# Substitutions in a minibinder against phospholipase A2

The target was a phospholipase A2 from Sarcopterygii, a member of an enzyme family that hydrolyses phospholipids.

Target sequence: MKLLTCLATIYVLAVAMVHGNMFQYGSMIYVTTRRNILTDYNSYGCYCGTSGRGQPIDATDRCCQKHDCCYERLIAQGCKPKTETYKFHLKQGGISCIASTRKRCEKLICCDLAAALCFRRASKSYKKSNHYYSSSKCTGTKPQC

The binder was a helical miniprotein of 63 residues.

Starting binder: ELTEFDEKLFEEFQEMLYELVEEINKGNEDAKEKYKDKLKKMPEKVKNPEMLKFFKNFLELIE

Here is the predicted structure of the unmutated complex.
């Protein structure tokens, strides 16, 4: 039990970190949705917390596919989502997506905020049965960014 | 690597952050002072280096 639980925790954390900094992205998700990036979104569908293949299976999965595209654009500009940090901009109305022109890679906050808001909009169609979705069921043409 | 202690501490941080964002969203910008002392103490408990870096970066938002 303890060994199996530890291995599962380590695996989940490693997969979540493939797509960004779990602390800042996870915090963005939590404050926007009250859902936990690890227990609710990691390994969800075909794109959430995975390398992505096939067609996204639902609205929540489409949020992850779009988030992947957002990161790809910034990676192409030299940004490193795992190690770049940004400051949360708190104001009335919530967290804002305003990035400094001096720190190009601070735009990662915009990717993360967009995904968190997308998850909130998709909340009614979220299905627990799509968490830990089998990659063998991920078929069809991968959408272009 | 995250320990069970660090994971629980991060969950406590996330709940405090949610409460702070809700108060600011309601227009109570004084909420930062309410949480300031608790948040300043959290890096002292953190063992994971990446988590420590995140907490230190976040504290700059409060000040």
């Amino acid at each position: 039990m303890k060994l199996l639980t530890c291995l599962a925790t380590i695996y989940v954390l490693a997969v979540a970190m493939v797509h960004g900094n779990m602390f800042q992205y996870g915090s963005m998700i939590y404050v926007t949705t009250r859902r936990n990036i690890l227990t609710d979104y990691n390994s969800y569908g075909c794109y959430c917390g995975t390398s992505g293949r096939g067609q996204p299976i639902d609205a929540t999965d489409r949020c992850c596919q779009k988030h992947d595209c957002c990161y790809e654009r910034l990676i192409a500009q030299g940004c490193k989502p795992k190690t770049e940090t940004y400051k949360f901009h708190l104001k009335q109305g919530g967290i804002s997506c305003i990035a400094s022109t001096r720190k190009r890679c601070e735009k990662l906050i915009c990717c993360d905020l967009a995904a968190a808001l997308c998850f909130r909009r998709a909340s009614k169609s979220y299905k627990k049965s799509n968490h830990y979705y089998s990659s063998s069921k991920c078929t069809g043409t991968k959408p272009q960014c | 690597e995250l320990t069970e202690f660090d994971e629980k501490l991060f969950e406590e941080f996330q709940e405090m952050l949610y409460e702070l964002v809700e108060e600011i969203n309601k227009g109570n910008e004084d909420a930062k002072e309410k949480y300031k002392d608790k948040l300043k103490k959290m890096p002292e408990k953190v063992k994971n280096p990446e988590m420590l870096k995140f907490f230190k970066n976040f504290l700059e938002l409060i000040e």

The site comprised a largely helical stretch of the target, from Phe23 to Leu38, and a loop region from Thr85 to Gly94. The binder's first helix ran from target Phe23 past Tyr30, Val31 and Arg34 to that loop, while its third helix met target Phe23, Gln24, Lys87 and Phe88.

Every structure here, and every gain, loss or tie, was estimated by computation rather than measured.

## Round 1: p.Glu7Phe

With p.Glu7Phe, predicted affinity was essentially unchanged. Binder Glu7 had no stable contact, whereas the phenylalanine lay against target Leu13 and Leu38. Elsewhere, binder Phe10 reached target Met22, and binder Asn25 stopped packing against target Gly93. The added hydrophobic contact brought no net benefit, and the starting design remained the running best.

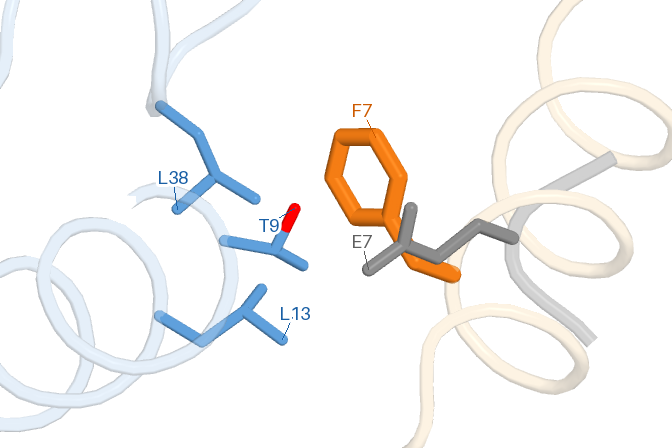
The p.Glu7Phe substitution near target Thr9, Leu13 and Leu38, with the old side chain in gray, the new one in orange and target residues in blue. These views use one predicted model apiece and draw its polar contacts as dashes; a bond that most other predictions lack is treated as absent in the text.

## Round 2: p.Lys26Tyr, p.Phe54Leu, p.Asn57Gln and p.Leu61Tyr

Together, p.Lys26Tyr, p.Phe54Leu, p.Asn57Gln and p.Leu61Tyr made a poorer predicted binder, which was dropped. Binder Phe54 had rested on target Phe23 and Gln24, and binder Leu61 on target Phe88; the other replaced residues only grazed the target. Removing the ring at 54 may have hurt, but the variant could not be docked reliably and no single cause could be assigned.

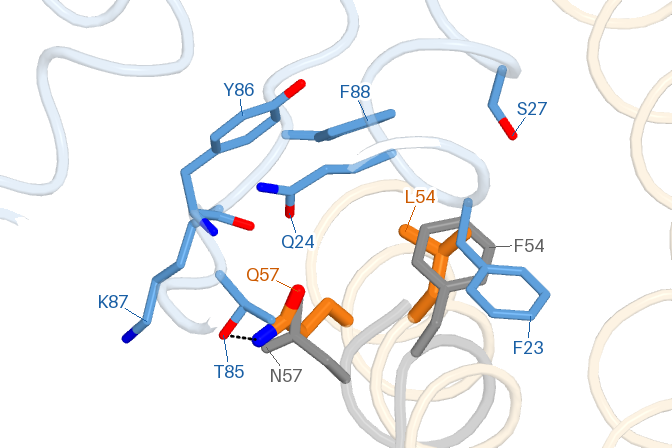
The p.Phe54Leu and p.Asn57Gln substitutions with target Phe23, Gln24, Thr85 and Lys87.

## Round 3: p.Gln14Asn and p.Leu61Tyr

The pair p.Gln14Asn and p.Leu61Tyr scored level with the running best and was not kept. Binder Gln14 had hydrogen-bonded to the backbone of target Gly26 and packed against target Tyr30. The shorter Asn14 instead met target Phe23, Gln24 and Phe88, while binder position 61 moved from target Phe88 to Met22 and Leu38. The binder had adopted a different pose, so the tie said little about either side chain in its original setting.

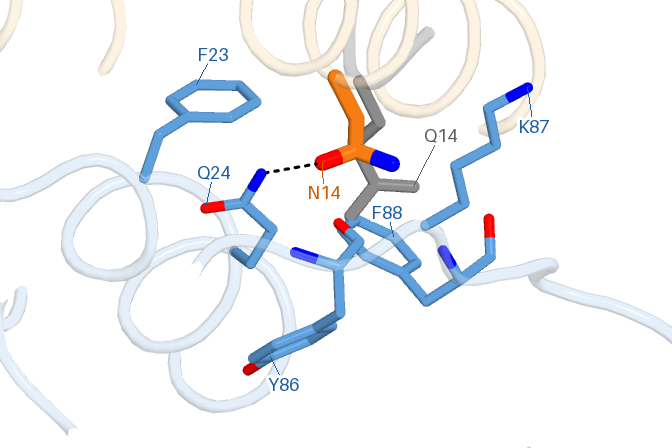
The p.Gln14Asn substitution near target Phe23, Gln24 and Phe88, with the old binder overlaid on the new pose.

## Round 4: p.Asn25Asp

Predicted affinity rose with p.Asn25Asp, and this variant became the running best. At the end of the binder's first helix, aspartate did what asparagine had done, hydrogen-bonding to the backbone of target Gly93 and Gly94 and packing against Gly93. The unchanged contacts did not explain the gain. Plausibly, a carboxylate of the same length accepted backbone hydrogen bonds more strongly, or suited the positive charge of nearby target Lys91.

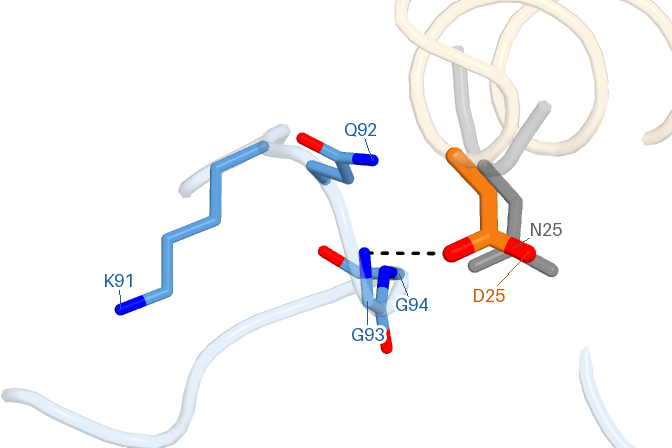
The p.Asn25Asp substitution beside target Lys91, Gln92, Gly93 and Gly94.

## Round 5: p.Gln14Leu and p.Asp25Glu

Combining p.Gln14Leu with p.Asp25Glu was predicted to weaken binding greatly, and both were discarded. No dependable pose emerged. Leucine could not reproduce the hydrogen bond from binder Gln14 to target Gly26, and the longer glutamate may have overshot target Gly93 and Gly94. Either could have been responsible.

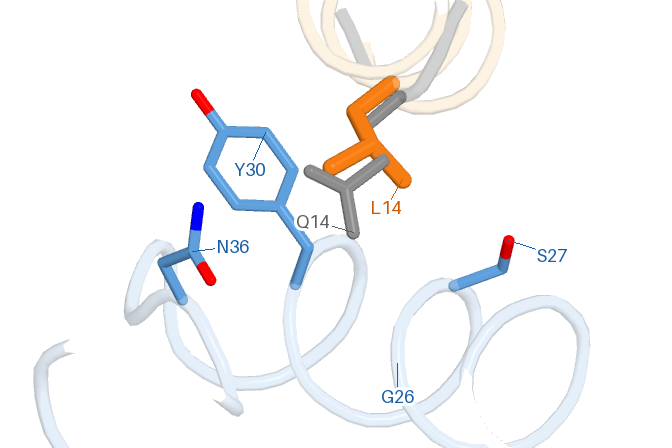
The p.Gln14Leu substitution with target Gly26, Ser27, Tyr30 and Asn36.

## Round 6: p.Phe10Trp, p.Pro43Ile, p.Phe54His and p.Leu61Gln

The variant carrying p.Phe10Trp, p.Pro43Ile, p.Phe54His and p.Leu61Gln was far superior by the score and became the running best. Binder Phe10 had touched only target Phe23. Tryptophan, larger and equipped with a ring NH, also covered target Gly26 and Leu38 and hydrogen-bonded to target Asn36.

Binder His54 preserved the packing against target Phe23 and Gln24 while adding hydrogen bonds to target Ser27 and the Phe23 backbone. Binder Gln61 lay along target Lys87, as leucine had in the preceding design, and also bonded to the target's Phe88 backbone. Position 43, in the binder's second helix, stayed out of contact.

Binder Glu50 and Phe58 picked up target Phe23 and Leu90, respectively, while binder Gln14 lost its hydrogen bond and binder Leu20 left target Leu90. Adding polar bonds without giving up packing probably helped, although this round could not apportion the credit.

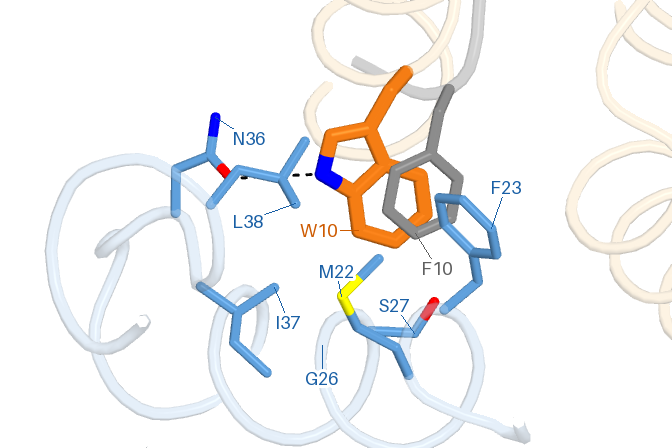
The p.Phe10Trp substitution among target Phe23, Gly26, Asn36 and Leu38.

## Round 7: p.Gln14Trp and p.Lys53Glu

Predicted affinity fell sharply with p.Gln14Trp and p.Lys53Glu, so neither was retained. Where binder Gln14 had touched only target Tyr30, tryptophan spread over target Gly26, Ser27, Tyr30 and Asn36 and hydrogen-bonded to Ser27. However, binder Trp10 lost target Gly26 and Asn36, and binder Leu17 lost target Ser27, suggesting that the new ring crowded its neighbours. The charge reversal at binder position 53, which ended a faint contact with target Thr83 and Thr85, may also have mattered.

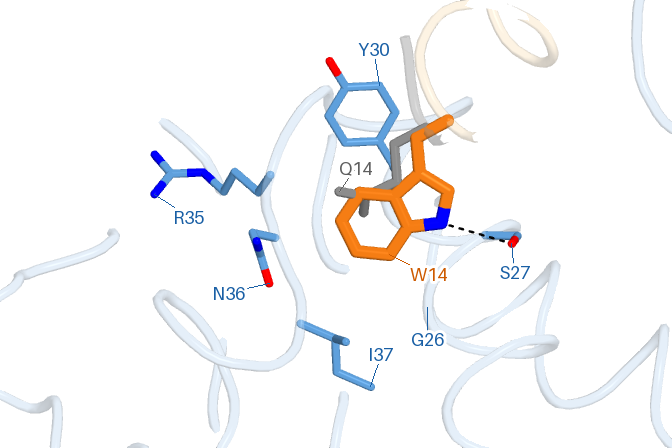
The p.Gln14Trp substitution with target Gly26, Ser27, Tyr30 and Asn36.

## Round 8: p.Asp25Asn, p.His54Phe, p.Asn57Gln and p.Gln61Leu

A much poorer predicted binder resulted from p.Asp25Asn, p.His54Phe, p.Asn57Gln and p.Gln61Leu, and it was set aside. Its placement was uncertain. Apart from the change at peripheral position 57, these substitutions restored starting residues, removing the charge of binder Asp25 and the hydrogen-bonding groups of binder His54 and Gln61. Keeping binder Trp10 and Ile43 was evidently not enough to compensate.

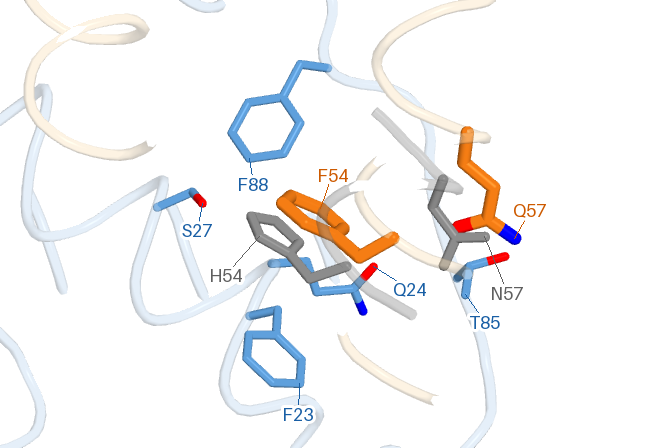
The p.His54Phe and p.Asn57Gln substitutions with target Phe23, Gln24, Ser27 and Thr85.

## Round 9: p.Leu2Phe, p.Phe13Tyr, p.Tyr18Phe and p.Asn48Tyr

Predicted affinity held steady under p.Leu2Phe, p.Phe13Tyr, p.Tyr18Phe and p.Asn48Tyr, leaving the running best in place. Binder Phe2 added target Leu38 to its contact with Phe23, binder position 48 stayed on target Phe23, and binder position 13 still only brushed target Ser27. Binder His54 lost its backbone hydrogen bond. Binder Phe18 covered target Tyr30, Val31 and Arg34 just as tyrosine had, hinting that the hydroxyl was dispensable.

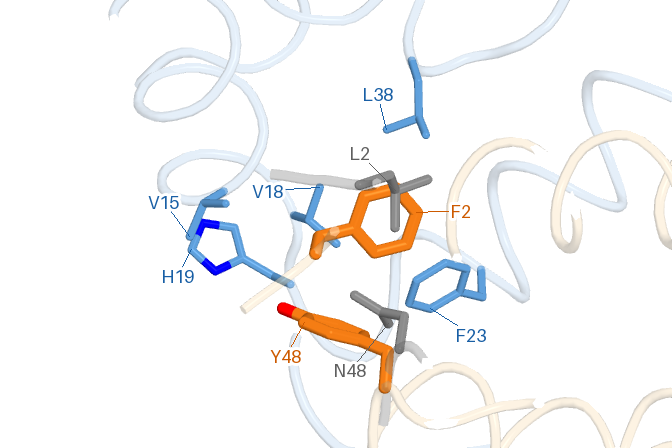
The p.Leu2Phe and p.Asn48Tyr substitutions near target His19, Phe23 and Leu38.

## Round 10: p.Leu17Glu and p.Tyr18Asp

With p.Leu17Glu and p.Tyr18Asp, the design was far inferior by the score and was rejected. Binder Leu17 had sat against target Ser27 and Val31, beside binder Tyr18 on target Tyr30, Val31 and Arg34. No trustworthy pose was found. Burying carboxylates against this largely nonpolar patch would be costly because they must shed water, probably outweighing any attraction to the arginine.

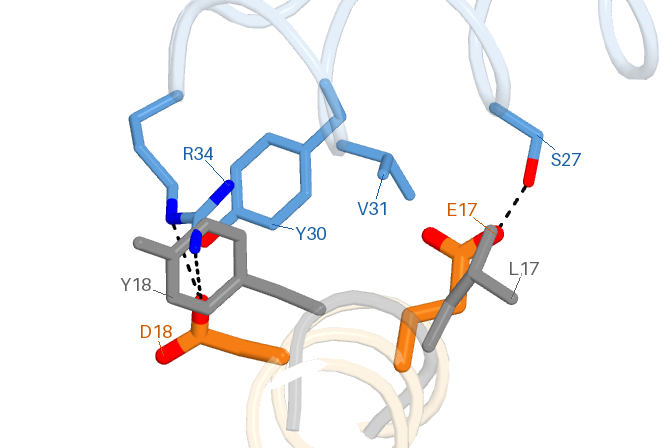
The p.Leu17Glu and p.Tyr18Asp substitutions with target Ser27, Tyr30, Val31 and Arg34.

## Round 11: p.Glu1Asn, p.Ile24Gln, p.Met51Leu and p.Lys53His

The set p.Glu1Asn, p.Ile24Gln, p.Met51Leu and p.Lys53His was predicted to weaken binding and was not adopted. Binder Ile24 had packed against target Leu90 and Lys91, whereas polar glutamine only skimmed target Leu90 and Gln92. Binder Leu51 kept methionine's contact with target Phe23, and positions 1 and 53 had little or no contact either way. Binder Asp25 and Trp10 also lost hydrogen bonds to target Gly94 and Asn36, respectively. A looser hold on the loop was a plausible cause, though not an isolated one.

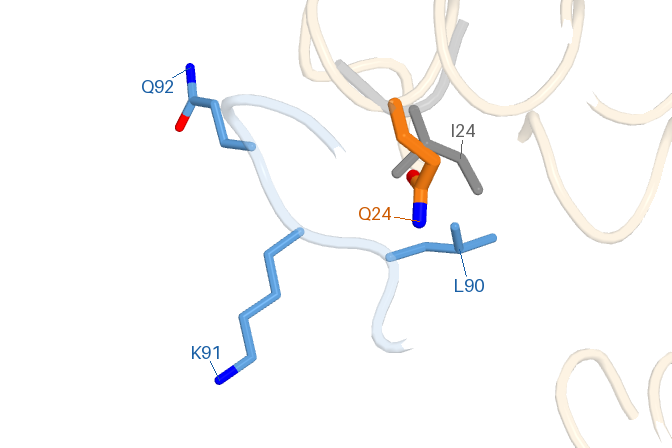
The p.Ile24Gln substitution beside target Leu90, Lys91 and Gln92.

## Round 12: p.His54Phe

On its own, p.His54Phe lowered predicted affinity, so histidine stayed. Phenylalanine packed against target Phe23 and Gln24 and reached target Phe88, but could not hydrogen-bond to target Ser27 or the Phe23 backbone. Binder Trp10 also lost its bond to target Asn36. This single reversion supported a contribution from His54 in round 6, probably because this spot rewarded a ring with polar atoms.

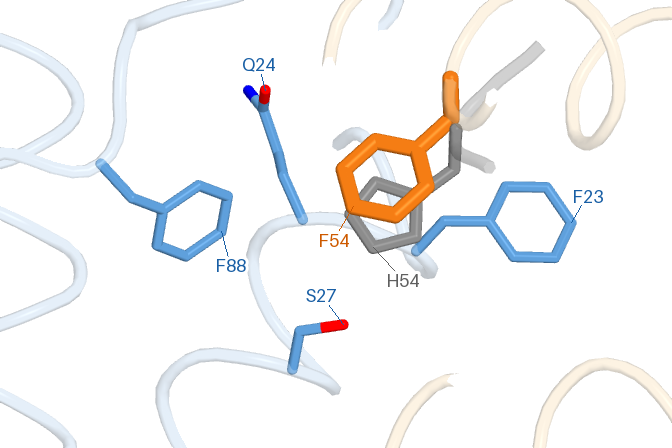
The p.His54Phe substitution with target Phe23, Gln24, Ser27 and Phe88.

## Round 13: p.Thr3Ser and p.Tyr35Phe

The pair p.Thr3Ser and p.Tyr35Phe gave a better predicted binder, which became the running best. Neither position, in the binder's opening loop and second helix respectively, had a lasting target contact before or after. Binder Leu20 regained target Leu90, and binder Phe58 added target Phe88. A subtle shift in the fold was possible, but those contacts had also appeared in poorer variants and did not account for the gain.

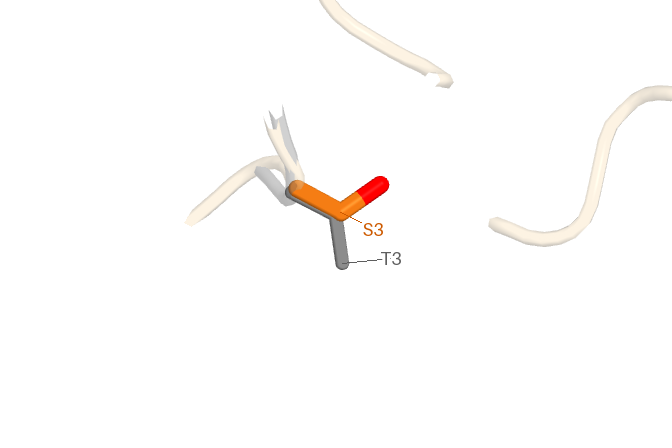
The p.Thr3Ser substitution, with no target residue close enough to be drawn.

## Round 14: p.Gln14Glu, p.Glu15Asp, p.Asn48Asp and p.Phe58Met

Predicted affinity dropped steeply with p.Gln14Glu, p.Glu15Asp, p.Asn48Asp and p.Phe58Met, and none was carried forward. The pose was unreliable, leaving only conjecture. Binder Glu15 had hydrogen-bonded to target Tyr30 and formed a salt bridge with target Arg34, which the shorter aspartate might not reach. The variant also put charges at binder positions 14 and 48, near target Tyr30 and Phe23, and removed the binder ring that covered target Phe88 and Leu90.

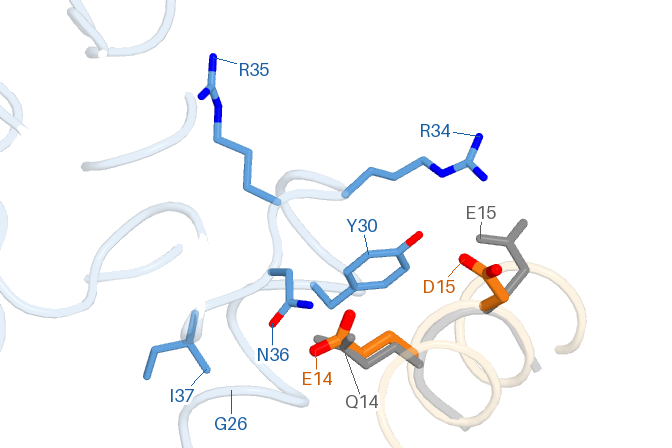
The p.Gln14Glu and p.Glu15Asp substitutions near target Tyr30 and Arg34, with the variant overlaid on the earlier design's pose.

## Round 15: p.Tyr18Ile

The single substitution p.Tyr18Ile was far inferior by the score, and tyrosine was retained. Isoleucine still touched target Tyr30, Val31 and Arg34, but the salt bridge to Arg34 passed from binder Glu15 to binder Glu22. Touching the same residues was therefore insufficient. A broad, flat ring probably covered this patch and supported the arginine better than a branched side chain, consistent with the tolerance of phenylalanine in round 9.

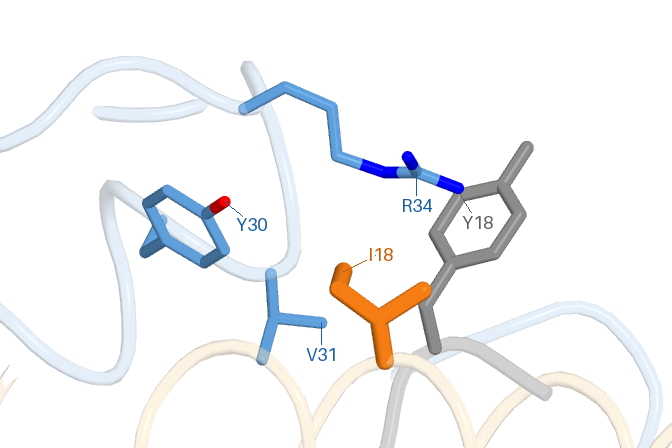
The p.Tyr18Ile substitution against target Tyr30, Val31 and Arg34.

## Round 16: p.Leu2Val, p.Tyr18His, p.Lys26Arg and p.Gln61Glu

Together, p.Leu2Val, p.Tyr18His, p.Lys26Arg and p.Gln61Glu were predicted to weaken binding markedly and were discarded. Binder His18 kept tyrosine's partners and added a hydrogen bond to target Arg34, while binder Arg26 and Glu61 preserved their predecessors' contacts. Binder Val2 left target Phe23 and Leu38 for Val12, with binder Phe5 taking its place, and binder Trp10 lost target Asn36 and Leu38. Either that rearrangement or the smaller, more polar ring at 18 could have contributed.

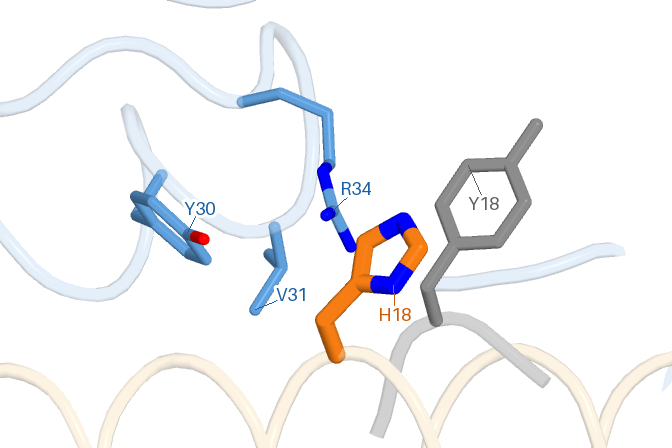
The p.Tyr18His substitution against target Tyr30, Val31 and Arg34.

## Round 17: p.Tyr18Pro

Introducing p.Tyr18Pro produced a far poorer predicted binder, which was not kept. Proline touched target Tyr30 and Arg34 but no longer Val31, and binder Glu15 lost both its hydrogen bond and its salt bridge. Besides removing the aromatic ring, proline lacks the backbone NH needed within a helix, so it may have distorted the binder's main contact surface.

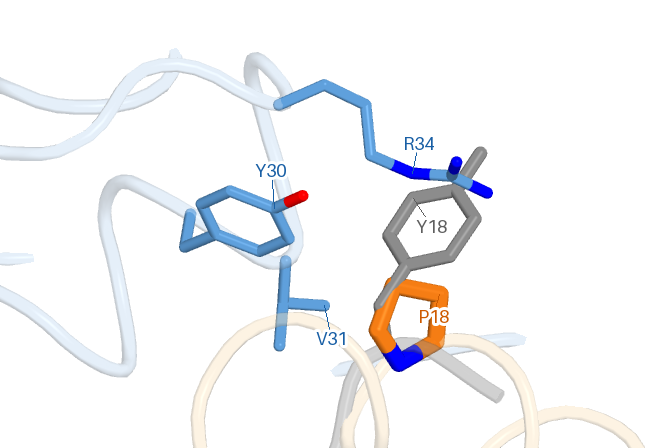
The p.Tyr18Pro substitution with target Tyr30, Val31 and Arg34.

## Round 18: p.Glu11Tyr, p.Leu17Arg, p.Lys53Arg and p.Gln61Arg

Predicted affinity fell a long way with p.Glu11Tyr, p.Leu17Arg, p.Lys53Arg and p.Gln61Arg, and the running best stood. No convincing pose was obtained. Binder positions 11 and 53 had made little or no contact. Arginine at 17 would have forced a bulky charge against target Val31, while arginine at 61 might have repelled target Lys87, but these effects could not be separated.

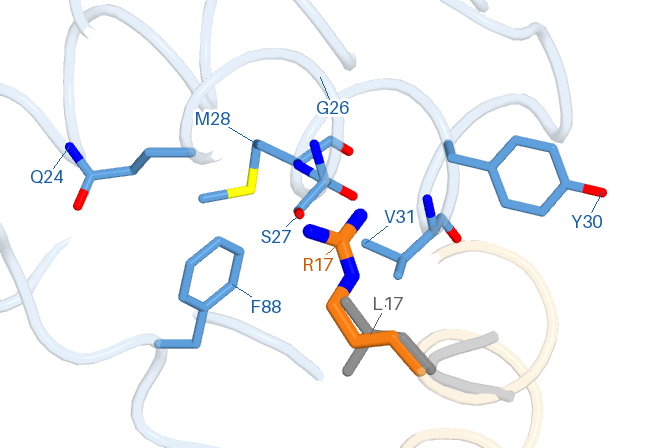
The p.Leu17Arg substitution near target Ser27, Tyr30 and Val31, with the variant overlaid on the earlier design's pose.

## The resulting design and the target's preferences

The best design overall came from round 13. It carried p.Thr3Ser, p.Phe10Trp, p.Asn25Asp, p.Tyr35Phe, p.Pro43Ile, p.Phe54His and p.Leu61Gln, had a confidently modelled interface, and was a far better predicted binder than the start.

Final binder: ELSEFDEKLWEEFQEMLYELVEEIDKGNEDAKEKFKDKLKKMIEKVKNPEMLKHFKNFLEQIE

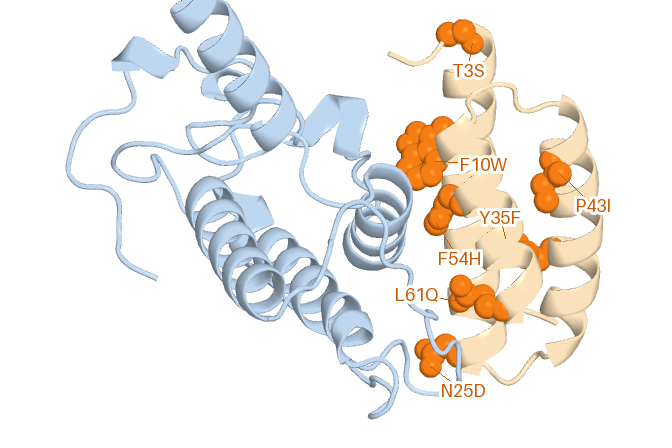
The whole final complex, with the target in pale blue, the binder in pale orange and side chains that differ from the start as orange spheres.

The predictions favored hydrophobic coverage supported by well-placed hydrogen bonds. Around target Phe23, they favored a polar ring, histidine, at binder position 54, alongside binder Trp10 reaching target Asn36 and Leu38. Against target Tyr30, Val31 and Arg34, they favored tyrosine or perhaps phenylalanine at binder position 18, flanked by nonpolar Leu17 and long, acidic Glu15. Along the target's loop, the preferred design used binder Leu20, Val21, Ile24 and Phe58 to cover target Leu90, with binder Asp25 and Gln61 bonding to exposed backbone.

The clearest things to avoid, by these predictions, were isoleucine or proline at binder position 18 and phenylalanine at 54. Charge at 17, a bulky ring at 14, a polar residue at 24 and altered acid lengths at 15 or 25 were also disfavored, though only in combination with other substitutions.